# Tuning a nanobody against a DUF3237 family protein

The starting design is a 118-residue nanobody that rests against a DUF3237 family protein using its framework and all three binding loops (CDRs).

Target sequence: MNNLIIKKSQIVEAQFQGTFTVGQRYQFTEVPNLSQNNIILYGIECFVNTQLITTPNGNAVIAAADAPRVLVTFRNINKEEFVYQMPIYSLIRSNNGGFITMFKPQLINLTDCYIQALSAGTLVANQSVAFNFYYDLV

Starting nanobody: QVQLVESGGGLVQPGGSLRLSCVDSRSLSDIDMMNWYRQAPGKERELVAALASDGITDYADSVKGRFTISRDNAKNTVYLQMRDLKPEDTAVYYCNLWGEGDLYGEPWGQGTQVTVSS

The two are predicted to dock like this:
Amino acid sequence: MNNLIIKKSQIVEAQFQGTFTVGQRYQFTEVPNLSQNNIILYGIECFVNTQLITTPNGNAVIAAADAPRVLVTFRNINKEEFVYQMPIYSLIRSNNGGFITMFKPQLINLTDCYIQALSAGTLVANQSVAFNFYYDLV
Amino acid sequence: QVQLVESGGGLVQPGGSLRLSCVDSRSLSDIDMMNWYRQAPGKERELVAALASDGITDYADSVKGRFTISRDNAKNTVYLQMRDLKPEDTAVYYCNLWGEGDLYGEPWGQGTQVTVSS
């Protein structure tokens, strides 16, 4: 059973900004209160275009079929990767029994986190992966 | 403490084949993603093959068509079948399994060395 401990939640996105290149690291789009401060991250979920067609910033969300090839890396402020090149497939609630993915609380700076593609699939430049972060402010 | 055990590595000639195995203390029925990574000397660890619990697979372009990830739930084992091996495949190979209720941040296993040379 995955108990949801509700702190704060907010949609954030990482965009394949500019030229799309397999293996290239792409950072998350800046969110003022999150990107400029350390936050305590408790959990995440991911969305594909069957759940969210465009992000709040108006960027197209990646296709569901591409979820196994889009990887995310989260680092804490000590540069330790607590999620490393993880296919976002398992971060989508419908692929994870309806559960939010939880981990031991991590102090992160969003600028240390990124996505990359394992292979091209149907991915194109300027598409985004959308995440809902479950977090607290320091 | 969960421990992953990788095995099946060795020295092979170019063009050869190897099958790597990964055994975890957890049942594969509890695992959502099964992943193989490799780390060549002086390089960062990279994901090379992924298998989702629903059977969807994907591969890095450098190994697509040559590597096959699979599982045997009865043996509680994840495999990486490597064919047409090349010198650039020389690396330590690691598996990493992710399941419902797991916390990320668990230690990597020791890996299994694959060396491709004539």

All structures and binding effects here are computed, and none is measured. Numbering is sequential along each chain and follows no antibody scheme.

The nanobody's framework residues Y37, R45 and W108 gather around target Y84. CDR1 covers target P87 and Y89, CDR2 reaches target Y89 and R69, and CDR3 lies along target F82, V83 and M86. Each step makes substitutions in the working design, the best nanobody so far.

## Step 1

What happens with D to E at position 54 and Y to V at position 104?

Result: The variant is predicted to bind far more weakly. In the working design, CDR2's D54 rests on target Y89, and CDR3's Y104 on target V83 and M86. A longer acid or a smaller hydrophobic group may fit poorly, but the variant has no reliable pose to examine.

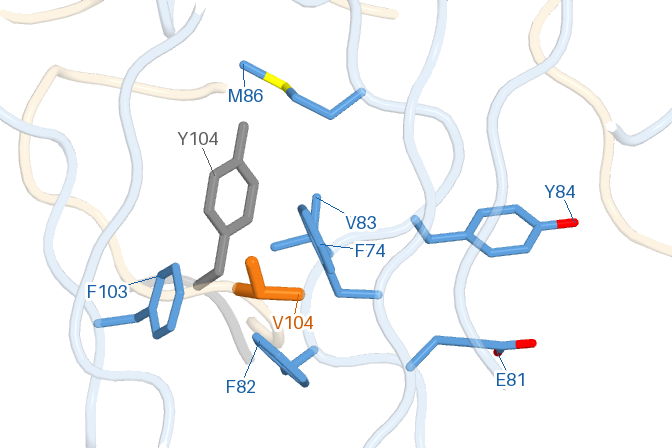
Y to V at position 104, overlaid on the earlier pose, with the old side chain gray, the new orange, and target residues including V83 and M86 blue. Throughout, dashed lines are the polar contacts of just the one model drawn; the text goes by what most predictions agree on, which may be fewer bonds.

## Step 2

How about D to S at position 102 and G to N at position 105, both in CDR3?

Result: Predicted binding is about the same, so the working design stays. Serine gives up a marginal contact with target M102. Asparagine lies against target F82, where glycine makes a backbone hydrogen bond, perhaps an even trade.

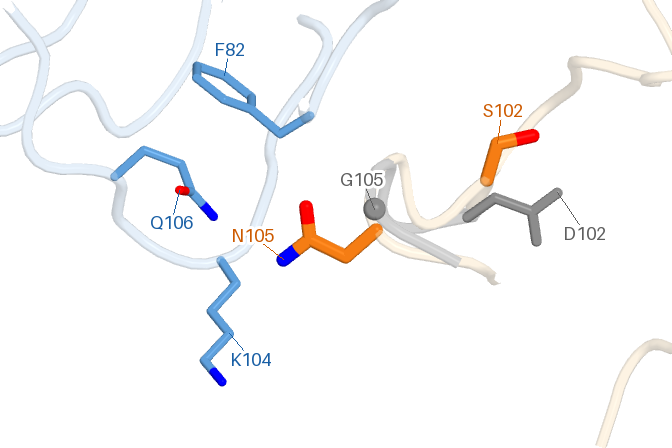
G to N at position 105 and D to S at position 102, with target F82, K104 and Q106.

## Step 3

What follows from D to F at position 58 and G to R at position 105?

Result: This nanobody is predicted to bind far more weakly, and its placement is uncertain. Phenylalanine cannot reproduce D58's salt bridge to target R69 or its hydrogen bond to target S119. That is a plausible cost, though the new arginine may contribute.

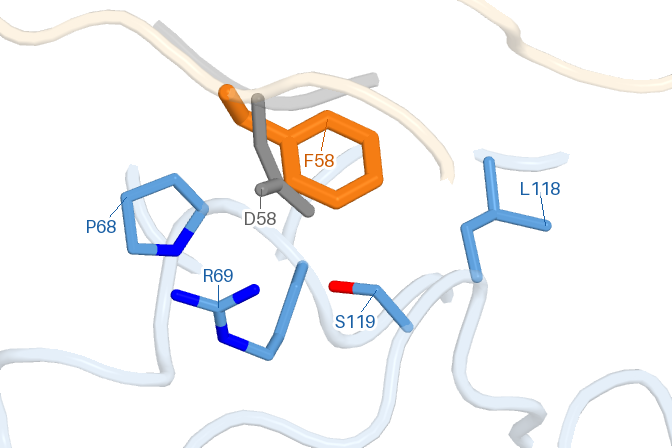
D to F at position 58, with target P68, R69, L118 and S119.

## Step 4

What do D to N at position 54 and G to K at position 105 do?

Result: Much weaker binding is predicted, in a different pose. Position 54 leaves target Y89 and only grazes target N76 and E80. Position 105 exchanges its hydrogen bond to target F82 for faint contact near the target's N-terminus.

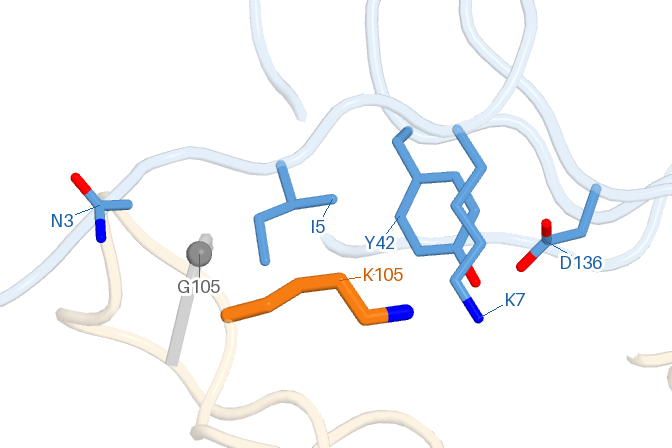
G to K at position 105, with the old binder overlaid on the new pose near target N3 and I5.

## Step 5

How does the design fare with D to G at position 54 and D to R at position 58?

Result: It is predicted to bind far more weakly, with no dependable pose. Glycine removes the side chain that meets target Y89, and arginine may repel target R69. Either could be responsible.

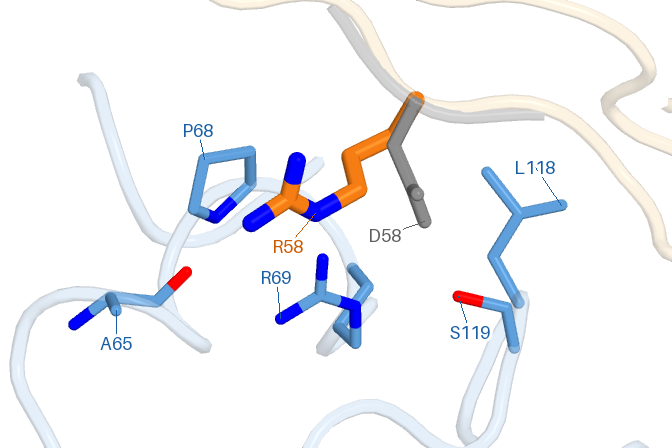
D to R at position 58, overlaid on the earlier pose near target R69 and S119.

## Step 6

What comes of D to F at position 32 and G to M at position 105?

Result: The variant is predicted to bind more tightly and becomes the working design. In CDR1, F32 rests against target N96, which aspartate only brushes. M105 keeps the backbone hydrogen bond to target F82 and adds contact with target V83, Y84 and M86. Flexible, nonpolar methionine plausibly suits this patch, but either substitution could supply the gain.

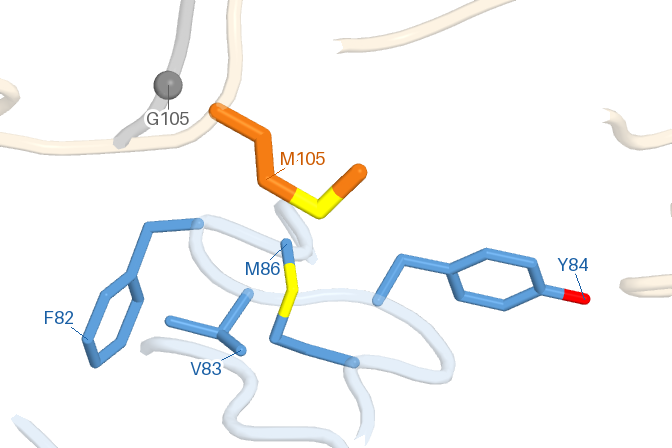
G to M at position 105, with target F82, V83, Y84 and M86.

## Step 7

What about D to L at position 54 and Y to T at position 59, both in CDR2?

Result: Predicted binding is far weaker, and no clear pose emerges. In the working design, D54 now hydrogen-bonds to target Y89, which leucine's side chain cannot do. Y59 only skims target L118 and S119, so position 54 seems the likelier cause.

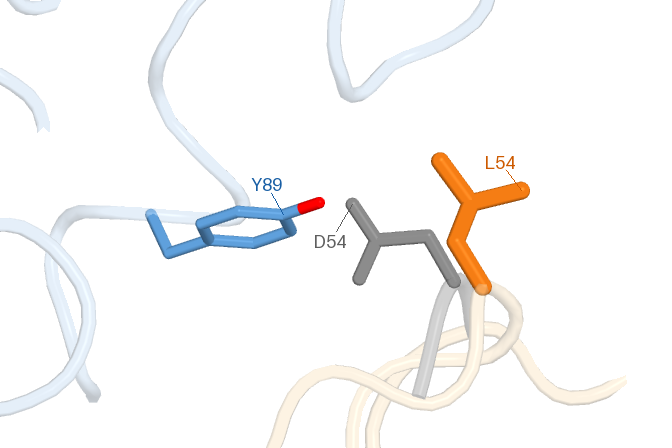
D to L at position 54, with target Y89.

## Step 8

How does CDR3 respond to L to Y at position 103 and M to F at position 105?

Result: The nanobody is predicted to bind more weakly. Y103 settles against target M102, which leucine only grazes. F105 keeps methionine's contacts and adds packing against target F82. These contacts do not explain the loss.

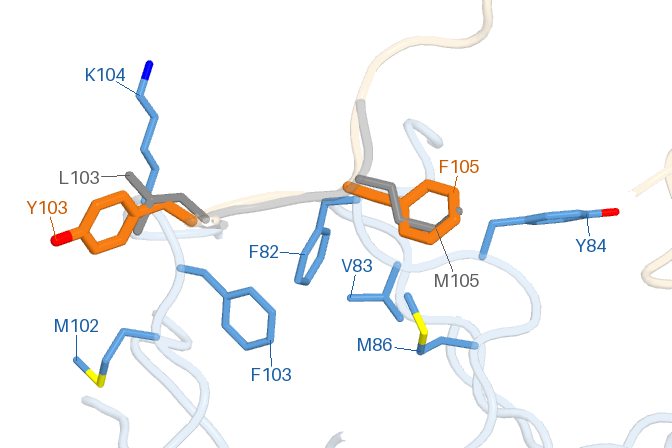
M to F at position 105 and L to Y at position 103, with target F82, Y84, M86 and M102.

## Step 9

What is the effect of Y to N at position 59 and L to W at position 103?

Result: Weaker binding is predicted. Position 59 remains at the interface's edge. W103 presses on target M102 and F103 more than leucine does, while binder M33 loses contact with target Y89. The bulky ring may shift the nanobody, though its effect is not isolated.

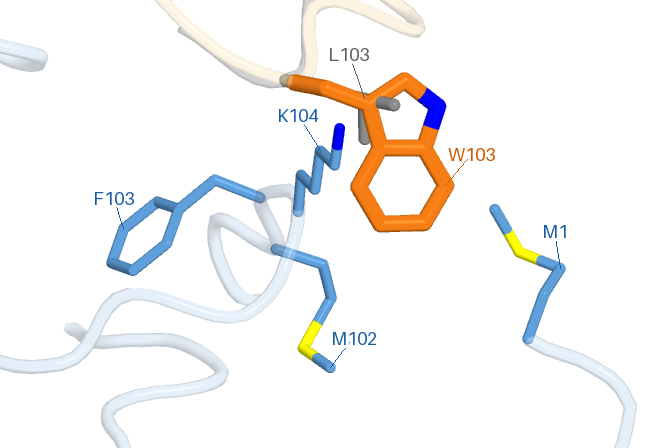
L to W at position 103, with target M102, F103 and K104.

## Step 10

What happens with E to L at position 100 and Y to E at position 104?

Result: This variant is predicted to bind more tightly, and both substitutions join the working design. L100 keeps the contact with target F99, whose ring may prefer a nonpolar neighbor. E104 lies against target F82, as tyrosine does by this stage, and adds a salt bridge to target K104. Either change may help.

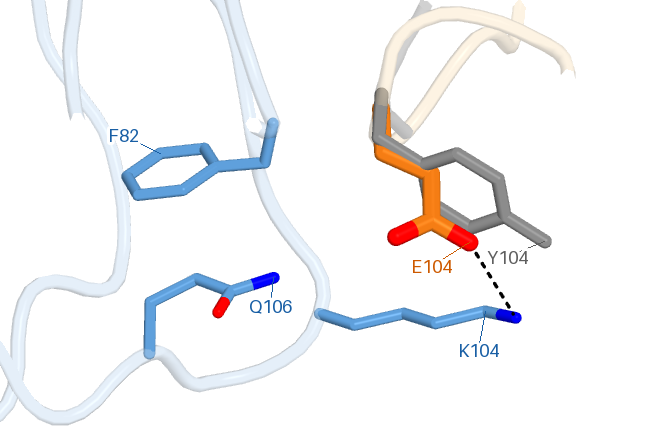
Y to E at position 104, with target F82, K104 and Q106.

## Step 11

How about D to H at position 54 and Y to W at position 59?

Result: The design is predicted to bind far more weakly and cannot be placed reliably. Histidine may disrupt aspartate's hydrogen bond and fit against target Y89. Tryptophan's role, at a position that scarcely reaches the target, is unclear.

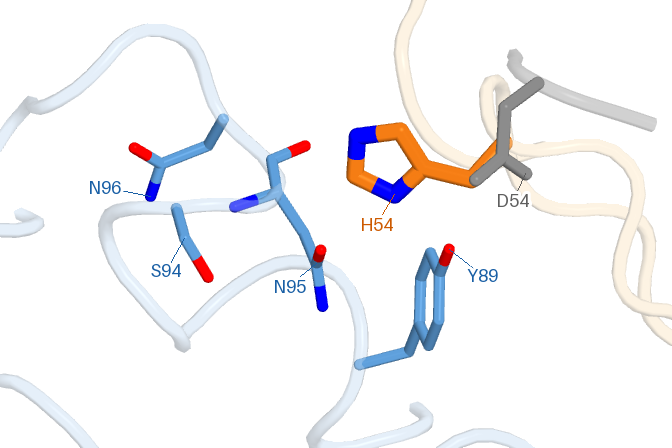
D to H at position 54, overlaid on the earlier pose near target Y89 and N95.

## Step 12

What follows from A to V at position 52 and W to Y at position 98?

Result: Predicted binding is much weaker. CDR2's position 52 still meets target Y89, but binder D54 no longer packs there, suggesting that valine crowds it. In CDR3, Y98 keeps tryptophan's contact with target M86 and loses target T101. Binder Y37 also loses its hydrogen bond to target Q85.

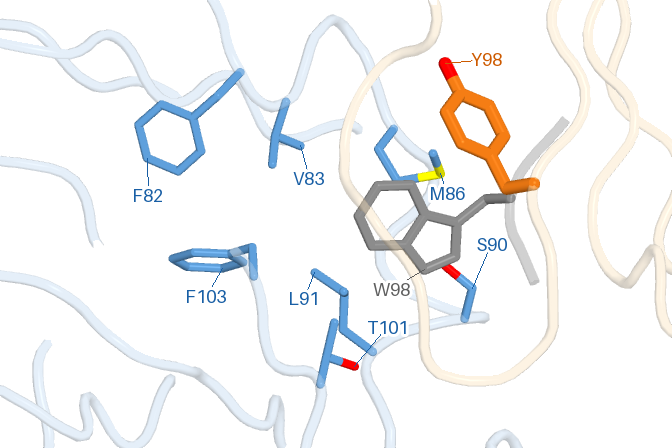
W to Y at position 98, with target M86, T101 and F103.

## Step 13

What do D to H at position 54 and L to Y at position 100 do?

Result: The variant is predicted to bind far more weakly, without a trustworthy pose. Tyrosine replaces the leucine against target F99, but the histidine shared with step 11 points to a disturbed contact with target Y89.

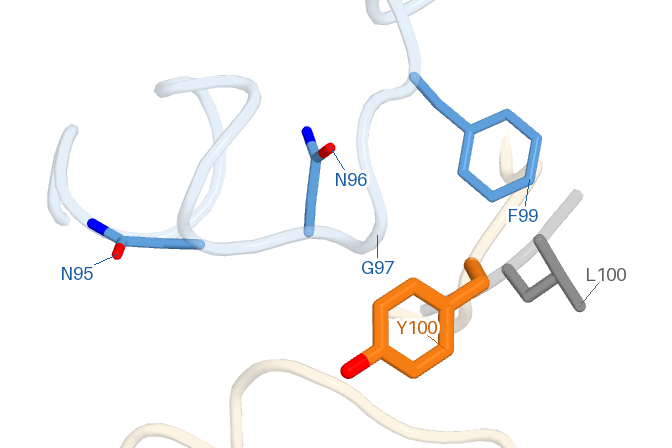
L to Y at position 100, overlaid on the earlier pose near target N96 and F99.

## Step 14

What comes of L to R at position 100 and E to L at position 104?

Result: The nanobody is predicted to bind more weakly. R100 leaves target F99 and hydrogen-bonds to target N96. L104 touches target F82, K104 and Q106 but cannot form the salt bridge. The new contacts apparently do not repay those lost.

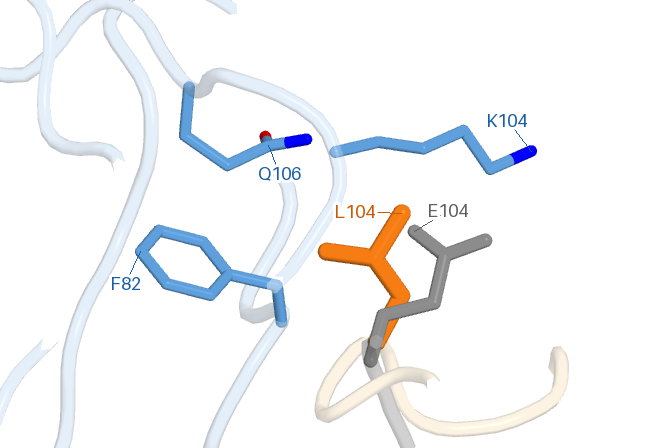
E to L at position 104, with target F82, K104 and Q106.

## Step 15

How does the design fare with W to Y at position 98 and L to F at position 100?

Result: Predicted binding is essentially unchanged, and the working design stays. Y98 again keeps target M86 and loses target T101, while F100 keeps target F99 and adds target N96. This hints that valine drives the loss in step 12, although phenylalanine could be compensating here.

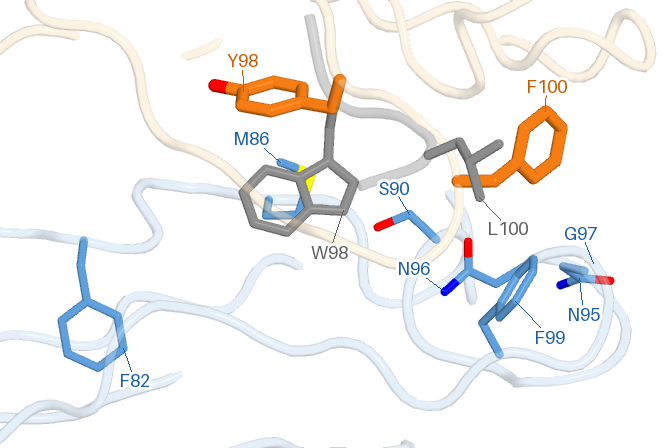
W to Y at position 98 and L to F at position 100, with target M86, N96 and F99.

## The final design

The best design comes from step 10 and is predicted to bind far more tightly than the start, with a confidently modelled interface. It carries D to F at position 32, E to L at position 100, Y to E at position 104 and G to M at position 105.

Final nanobody: QVQLVESGGGLVQPGGSLRLSCVDSRSLSDIFMMNWYRQAPGKERELVAALASDGITDYADSVKGRFTISRDNAKNTVYLQMRDLKPEDTAVYYCNLWGLGDLEMEPWGQGTQVTVSS

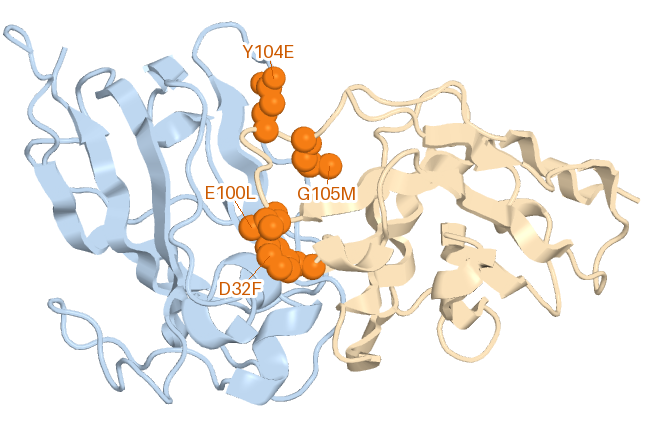
The final complex, with the target pale blue, the binder pale orange and side chains that differ from the start as orange spheres.

## What this target wants

The predictions favor a nanobody that wraps the target loop from F82 to Y89. Framework residues Y37, R45, L47 and W108 hold this loop, and binder E44 pairs with target R25, though no step varies them.

In CDR2, they favor small A52 and hydrogen-bonding D54 beside target Y89, with acidic D58 facing target R69. Every variant replacing either aspartate is predicted to bind far more weakly, although each has two substitutions.

Elsewhere, the favored side chains come in pairs. Aromatic F32 against target N96 accompanies flexible M105 against target V83, Y84 and M86. Nonpolar L100 against target F99 accompanies acidic E104 against target K104. The predictions argue against giving up those last two interactions together and, more tentatively, against enlarging position 52, replacing binder Y59 or placing large rings at position 103.